# Editing an antibody Fv against a bacterial DUF1569 protein

The target was a bacterial DUF1569 domain-containing protein: MSKLILKNLDEALAELDKIAAKHNVQTVNWSAYRIFQHCAQTIAYSMTGYPAQKPKWLQWTIGKLAIFKFLRQGYMSHDLAAPVPGSPALQTEGTTAEGIALLRETIQQFKAFEKPLQPHLFFGTLSKQEYDQYFAMHLADHLSEVKY

The starting Fv, numbered sequentially along each chain: VH: QVQLQQSDAELVKPGASVKISCKASGYLLDIFPMHWAKQKPEQGLEWIGYIMIFDGETKYNEKFKGKATLTADKSSSTAYMQLNSLTSEDSAVYFCKRGLLIHWGQGTTLTVSS VL: DIQMTQSPASLSVSVGETVTITCRASENVKNNLAWYQQKQGKSPQLLVYAASLPMDGVPSRFSGSGSGTQYSLKINSLQSEDFGSYYCQHMYTPPYTFGGGTRLEIK

Predicted structure:
Amino acid sequence: MSKLILKNLDEALAELDKIAAKHNVQTVNWSAYRIFQHCAQTIAYSMTGYPAQKPKWLQWTIGKLAIFKFLRQGYMSHDLAAPVPGSPALQTEGTTAEGIALLRETIQQFKAFEKPLQPHLFFGTLSKQEYDQYFAMHLADHLSEVKY
Amino acid sequence: QVQLQQSDAELVKPGASVKISCKASGYLLDIFPMHWAKQKPEQGLEWIGYIMIFDGETKYNEKFKGKATLTADKSSSTAYMQLNSLTSEDSAVYFCKRGLLIHWGQGTTLTVSS
Amino acid sequence: DIQMTQSPASLSVSVGETVTITCRASENVKNNLAWYQQKQGKSPQLLVYAASLPMDGVPSRFSGSGSGTQYSLKINSLQSEDFGSYYCQHMYTPPYTFGGGTRLEIK
Repeated sequence: MSKLILKNLDEALAELDKIAAKHNVQTVNWSAYRIFQHCAQTIAYSMTGYPAQKPKWLQWTIGKLAIFKFLRQGYMSHDLAAPVPGSPALQTEGTTAEGIALLRETIQQFKAFEKPLQPHLFFGTLSKQEYDQYFAMHLADHLSEVKY
Repeated sequence: QVQLQQSDAELVKPGASVKISCKASGYLLDIFPMHWAKQKPEQGLEWIGYIMIFDGETKYNEKFKGKATLTADKSSSTAYMQLNSLTSEDSAVYFCKRGLLIHWGQGTTLTVSS
Repeated sequence: DIQMTQSPASLSVSVGETVTITCRASENVKNNLAWYQQKQGKSPQLLVYAASLPMDGVPSRFSGSGSGTQYSLKINSLQSEDFGSYYCQHMYTPPYTFGGGTRLEIK
């Protein structure tokens, strides 16, 4: 699979449009629906608060180094099978179209959201622009397991 | 998988108030707003507003400010819309909707009759 | 507030005909546009989201298109089950207004 670079959520939306136009979406581990639901959940928690937080000393050290590296290089790598710690189990059944609709609506909510954002569970406090870039990189990394 | 069940039809007199409920059943992620819409038989759909379940924030169509009040009970997964100072113009079917993926509620018919 | 102008308001057509319903937004809604079908006595059902993306199970004879302020729903080769009402709605910024609707009737 080729490496995918998504610079921001606008590029993420465009990529979702490409996937929605395909009939033969295949995945390696999680279903496309579960992937998109997971990405939507990650975005939603930036508004509502993550269920668990890493210790602040870890966020201020390893967490900040990690996100700084990812933002500078424009891509990330992470455990593609890891759920958000402390989150409820996600539904695994659903269609690709349903997953895309869910994620698109969540991105729209994030873009319109003007209240203070909640700290990321590992990276700590992020600006709206840093979150925007992170969510795009996060989706792009998960899409490495999606063939379309 | 998530279903939205609305309260039964109401027949009320002008000047009264009514509270319409919308209960979610099944597993539900609490990350999406509950929207409400009005439909009169000879008119189209009108968006009333939404309520954000996680913090109680509401947004209203200006036309419905003062007419409609949106509340939610997180523990019962139930959203409510109260309509005040009812007139015949409030006679309509009212729908709830949560996110693009969840089917609309079945609708609640409100009839305001003297 | 963004206004949605939907046309035509009603249409009397035969099975097998092709129909185009249009929605014009007073401002750019950046493809945040949904199309619903509503059968008499039922709740609306989503056909198309993001202007052009069909929901699963929607027949291929339905297609959404457009951008900016101009959007269309095209129904090729109408079937008997396609009669009912159709609405557009923008989901860009509140208030999330609907088009006035199109009643599609059998001729």

All structures and binding effects here came from computation, not experiment.

## CDR-H3, CDR-H1 and the light-chain loops

The first variant, VH G99I + VL N32T, was strongly disfavored by the calculation. VH G99 had grazed target E105, and VL N32 had hydrogen-bonded to target Q108. The edited Fv could not be placed reliably, so contacts offered no explanation. The starting design remained the template.

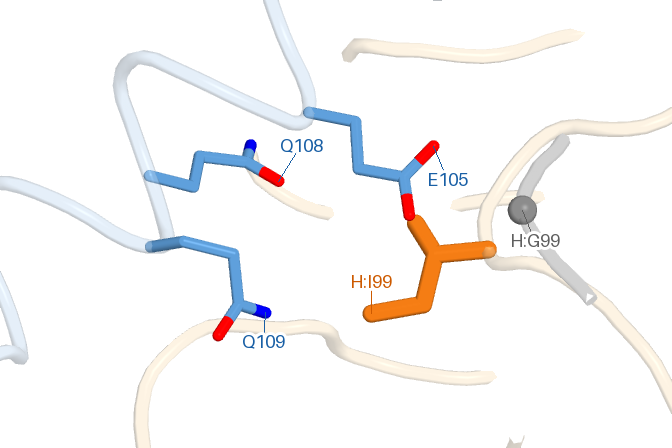
VH G99I beside target E105, Q108 and Q109, with the old side chain gray, the new one orange and target residues blue. In every panel, a dashed line is a polar contact in that particular model; some don't hold up in repeat predictions, and the text doesn't count them.

With VH I31A + VH F32L, predicted affinity increased greatly. In CDR-H1, alanine kept isoleucine's contact with target A44 and added M47, while position 32 moved from target L102 to E105 and T106. CDR-H2 also gained packing on target M47, Q109 and F113. Smaller side chains may have let both loops settle against the helices. This became the template.

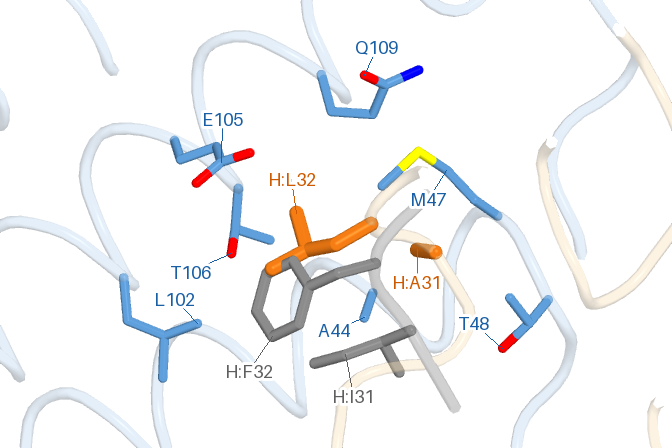
VH I31A and VH F32L with target A44, M47, L102, E105 and T106.

VH P33T + VH L101F underperformed in silico. Threonine turned proline's glancing contact with target Q109 into a hydrogen bond, and phenylalanine lay against target E105 where leucine had met target L102. However, VH A31, L32 and M52 each lost a packing contact, perhaps costing more than the new bond was worth.

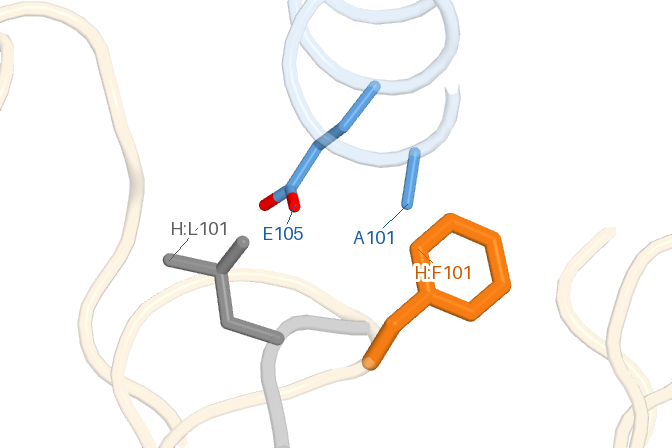
VH L101F near target A101 and E105, with the old binder superposed on the new pose.

VH I102L + VL N32Y was more likely to bind, by the model, and became the template. Tyrosine replaced asparagine's hydrogen bond to target Q108 with packing, as a flat ring can against glutamine. VH position 102 still only brushed the target. The VL M91 backbone now bonded to target Q108, and VL D56 replaced VL Y49 in bonding to the target A97 backbone. Neither edit could be credited alone.

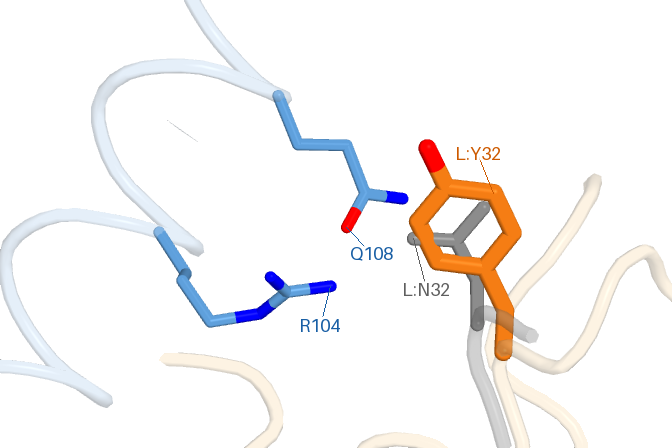
VL N32Y with target R104 and Q108.

Predicted affinity decreased sharply with VH L29Y + VH L100K. VH L29 had nestled among target A40, Q41 and L102, whereas tyrosine found no lasting contact, possibly being too large. Lysine kept position 100's packing and backbone bond with target E105 but formed no salt bridge. Hydrogen bonds from VH Y27 to target Q41 and VL M91 to target Q108 disappeared.

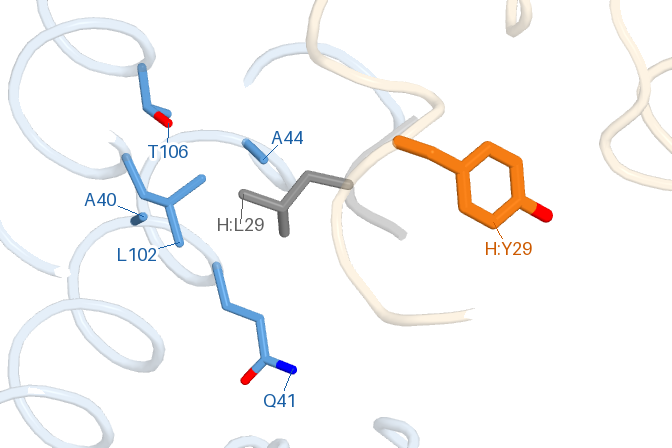
VH L29Y with target A40, Q41 and L102.

The calculation also heavily disfavored VH D30N + VH L32Q. Position 30 lost its faint contact with target T48. Glutamine exchanged leucine's packing on target E105 and T106 for contact with target L102 and a hydrogen bond to E105, and VH Y27 lost its bond to target Q41. A polar amide may have suited this partly hydrophobic site poorly.

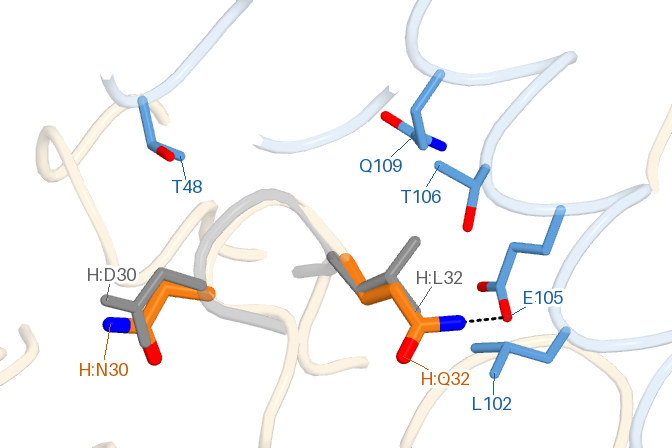
VH L32Q and VH D30N with target T48, L102, E105 and T106.

## Around CDR-L2 and CDR-H2

VH G26R + VL Y49W was less likely to bind, by the model. Arginine leaned on target Q91, which glycine had hardly reached, and tryptophan covered the same target I100, A101 and R104 as tyrosine. Yet VH Y27 lost its bond to target Q41, and VL M55 left target A97 and E98. The added bulk may have displaced these neighbors.

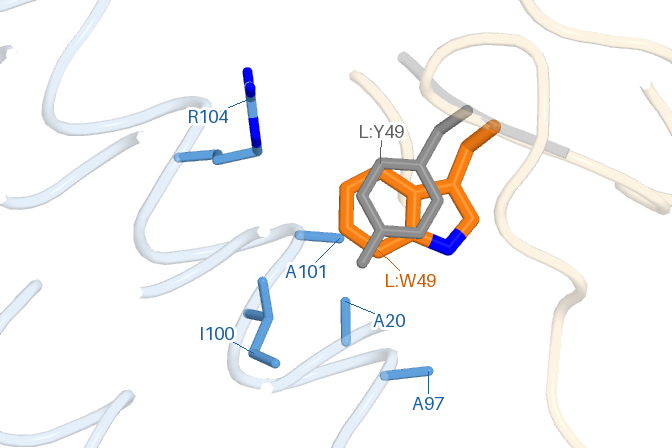
VL Y49W against target I100, A101 and R104.

For VH L101M + VL L53M, predicted affinity decreased. VL position 53 kept its contacts with target D17 and A20. VH L101 had rested on target A101 and made a backbone hydrogen bond to E105, but methionine only skimmed both. Leucine's branched shape may have seated CDR-H3 better than a flexible, straight chain.

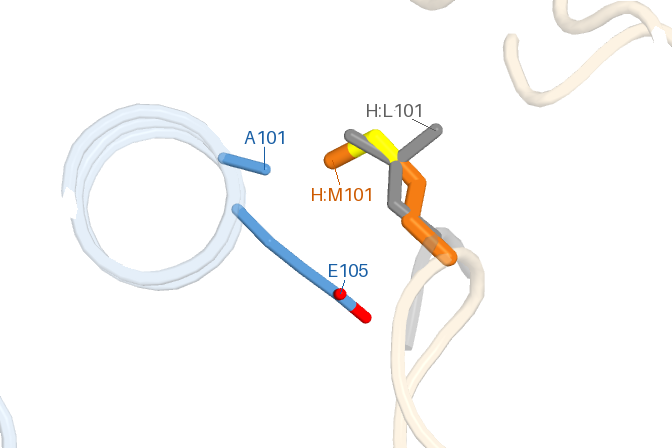
VH L101M with target A101 and E105.

VH E57Y + VH L101Y underperformed the template in silico. Position 57, in CDR-H2, lost its salt bridge to target K115 and held no other contact. Tyrosine at 101 gave up leucine's packing on target A101 and backbone bond to E105. Ring and straight chain alike had now accompanied losses at 101, though always alongside another edit.

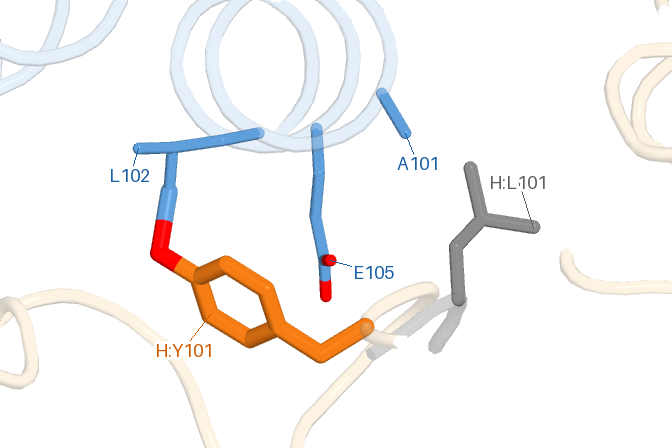
VH L101Y with target A101, L102 and E105.

The calculation disfavored VH D30A + VH E57Q. Alanine, like aspartate, scarcely met target T48. Glutamine kept glutamate's length without its charge, and the salt bridge to target K115 faded to a marginal contact. Removing negative charge near that lysine was a plausible cause.

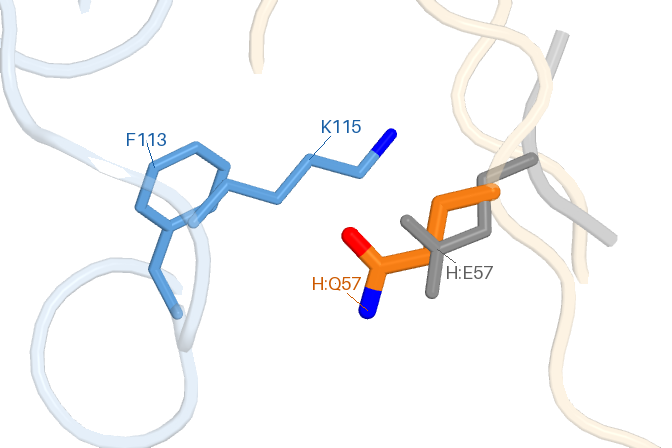
VH E57Q near target F113 and K115.

VL L53S + VL D56V brought a large decrease in predicted affinity. In CDR-L2, serine lost leucine's contact with target D17 and retained little with A20. Valine still touched target T95, but its hydrocarbon side chain could not replace aspartate's hydrogen bonds to T95 and the A97 backbone. VL M55 also left target A97, suggesting that the whole loop had loosened.

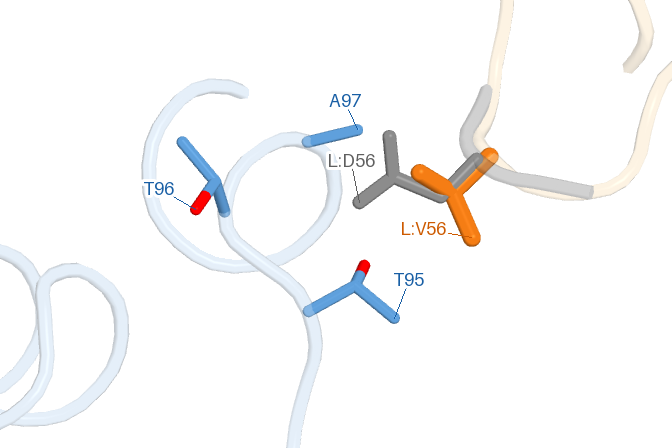
VL D56V with target T95, T96 and A97.

With VH E57D + VL P54L, predicted affinity was essentially unchanged, and the template was kept. The shorter aspartate fell short of a salt bridge with target K115, so retaining the charge may have mattered more than the bridge itself. Leucine lost proline's slight contact with target A97. VL M55 also left that alanine, while VH F54 regained target M47.

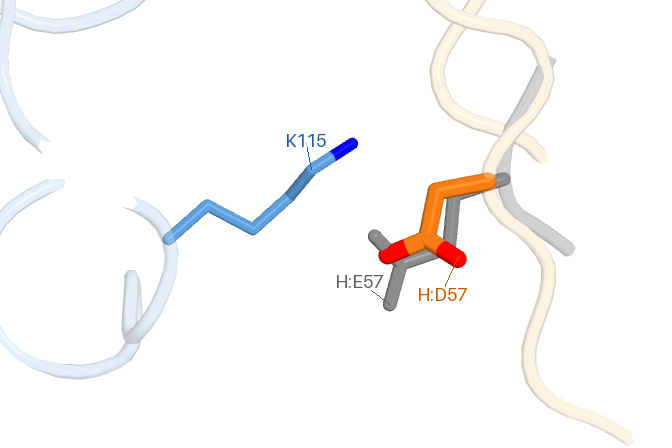
VH E57D near target K115.

## CDR-H1 and its surroundings

VH L29P + VL M91T outperformed the template in silico and replaced it. Proline kept leucine's contacts with target A40 and L102, though not Q41, and threonine preserved the backbone bond to target Q108. VH Y27 added packing on target L90, VH L32 reached target L102, and the VL Y92 backbone bonded to target Q108. Proline may have stiffened CDR-H1 in a useful shape, but its share was not isolated.

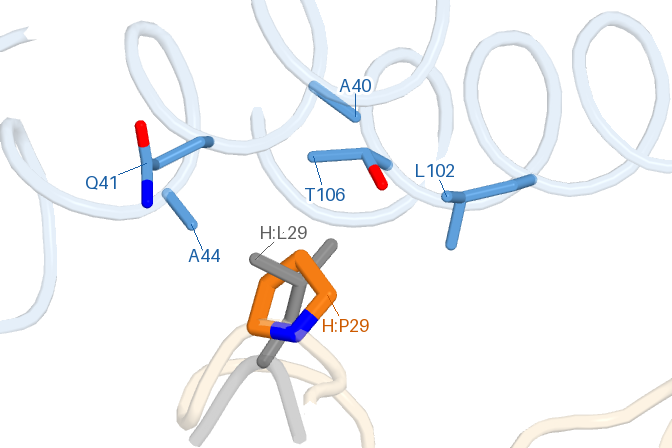
VH L29P with target A40, Q41 and L102.

By the model, VH L32F + VL P54T was less likely to bind. Phenylalanine added target T106 to leucine's contacts with target L102 and E105, while VL position 54 still just grazed target A97. But VH P29 lost target A40 and L102, and VH Y27 lost target L90. The ring apparently gained contact at its neighbors' expense.

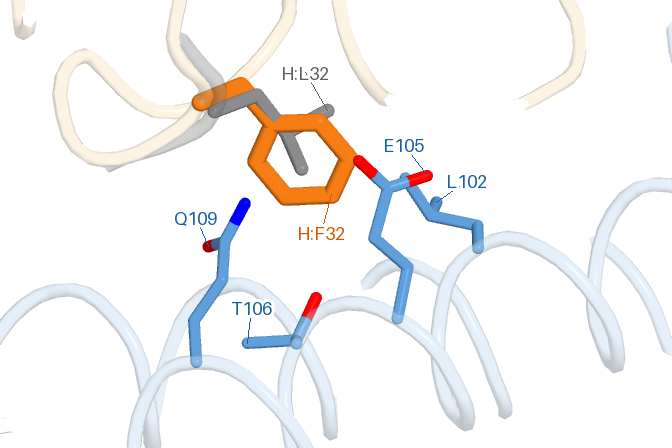
VH L32F with target L102, E105 and T106.

VH A31I + VH L102I performed about as well as the template in silico and was not adopted. Isoleucine at 31 kept target A44 and M47 and added packing on T48, Q109 and F113, but lost alanine's backbone bond to Q109. Position 102 kept target E98 and lost A101. These changes may have canceled, so a small residue at 31 did not look essential.

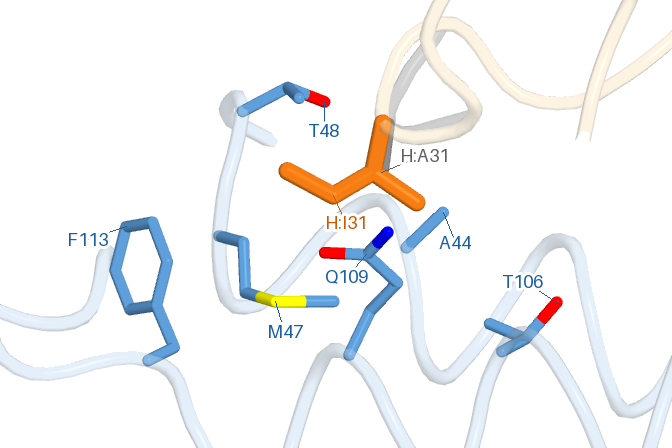
VH A31I with target A44, M47, T48, Q109 and F113.

VH L32Y + VH L102K was far less likely to bind, by the model. Tyrosine kept target L102, left E105 and hydrogen-bonded to T106. Lysine traded leucine's packing on target E98 and A101 for a salt bridge to E98. VH Y27 shifted toward target Q37 and L102, losing P88, L90 and its bond to Q41. The new polar contacts seemingly could not repay the disturbed fit.

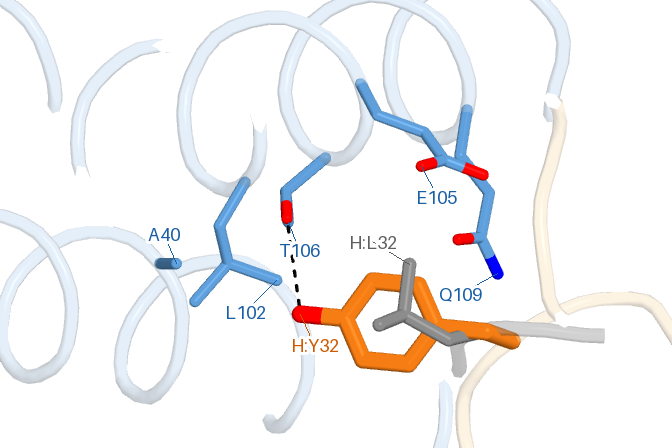
VH L32Y with target L102, E105 and T106.

Predicted affinity decreased with VH G26S + VL M55S. Neither serine held a stable contact, whereas glycine had brushed target Q91 and methionine had lain across target A97 and E98. Serine was probably too short to replace methionine. Although VH L101 regained its backbone bond to target E105, VH Y27 and P29 lost packing.

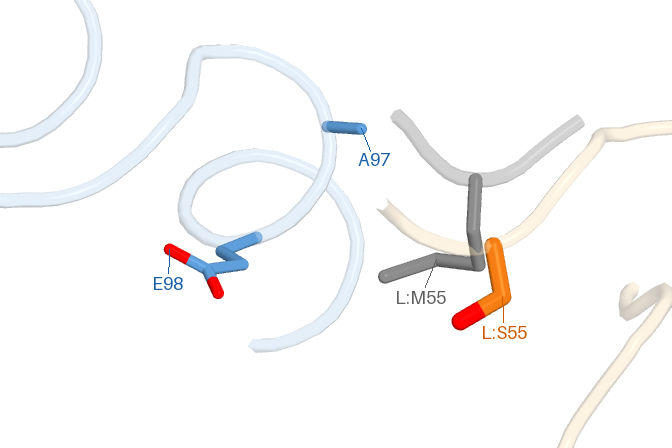
VL M55S with target A97 and E98.

## What this target wants from a binder

The best design carried VH L29P + I31A + F32L + I102L and VL N32Y + M91T, and its predicted affinity was far above that of the start: VH: QVQLQQSDAELVKPGASVKISCKASGYLPDALPMHWAKQKPEQGLEWIGYIMIFDGETKYNEKFKGKATLTADKSSSTAYMQLNSLTSEDSAVYFCKRGLLLHWGQGTTLTVSS VL: DIQMTQSPASLSVSVGETVTITCRASENVKNYLAWYQQKQGKSPQLLVYAASLPMDGVPSRFSGSGSGTQYSLKINSLQSEDFGSYYCQHTYTPPYTFGGGTRLEIK

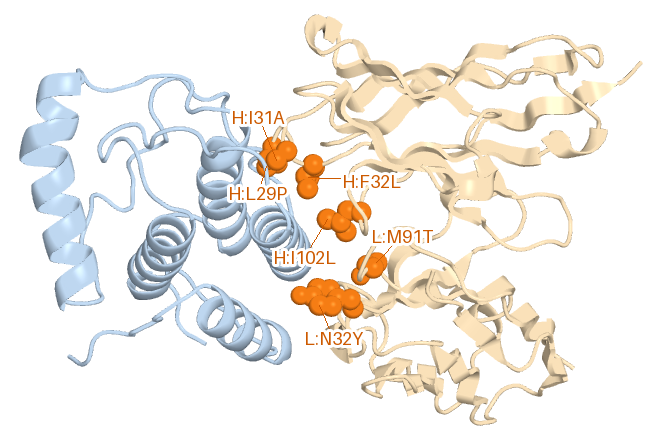
The final complex, with the target pale blue, the binder pale orange and side chains that differ from the start as orange spheres.

The predictions favored compact hydrophobic side chains against the target helices: proline at VH 29 by target A40 and L102, alanine or isoleucine at VH 31 by target A44 and M47, and leucine at VH 32 by target L102 and E105. CDR-H3 fared best with leucines at VH 100 to 102, along target E98, A101 and E105. Tyrosines suited VH 27 by target Q41 and P88, VL 32 by target Q108, and VL 49 by target I100, A101 and R104. VL L53 and M55 supplied further packing.

Polar contacts were favored at particular sites: acidic VH 55 and 57 near target K115, VL D56 by target T95 and A97, and the backbone of VL 91 and 92 at target Q108.

Since edits came in pairs, single-position lessons remained inferences. The calculations argued against aromatic rings at VH 29, 32 and 101, lysines in CDR-H3, neutralizing VH 57 and trimming CDR-L2 to serines. A new hydrogen bond or salt bridge was generally not favored when the surrounding packing suffered.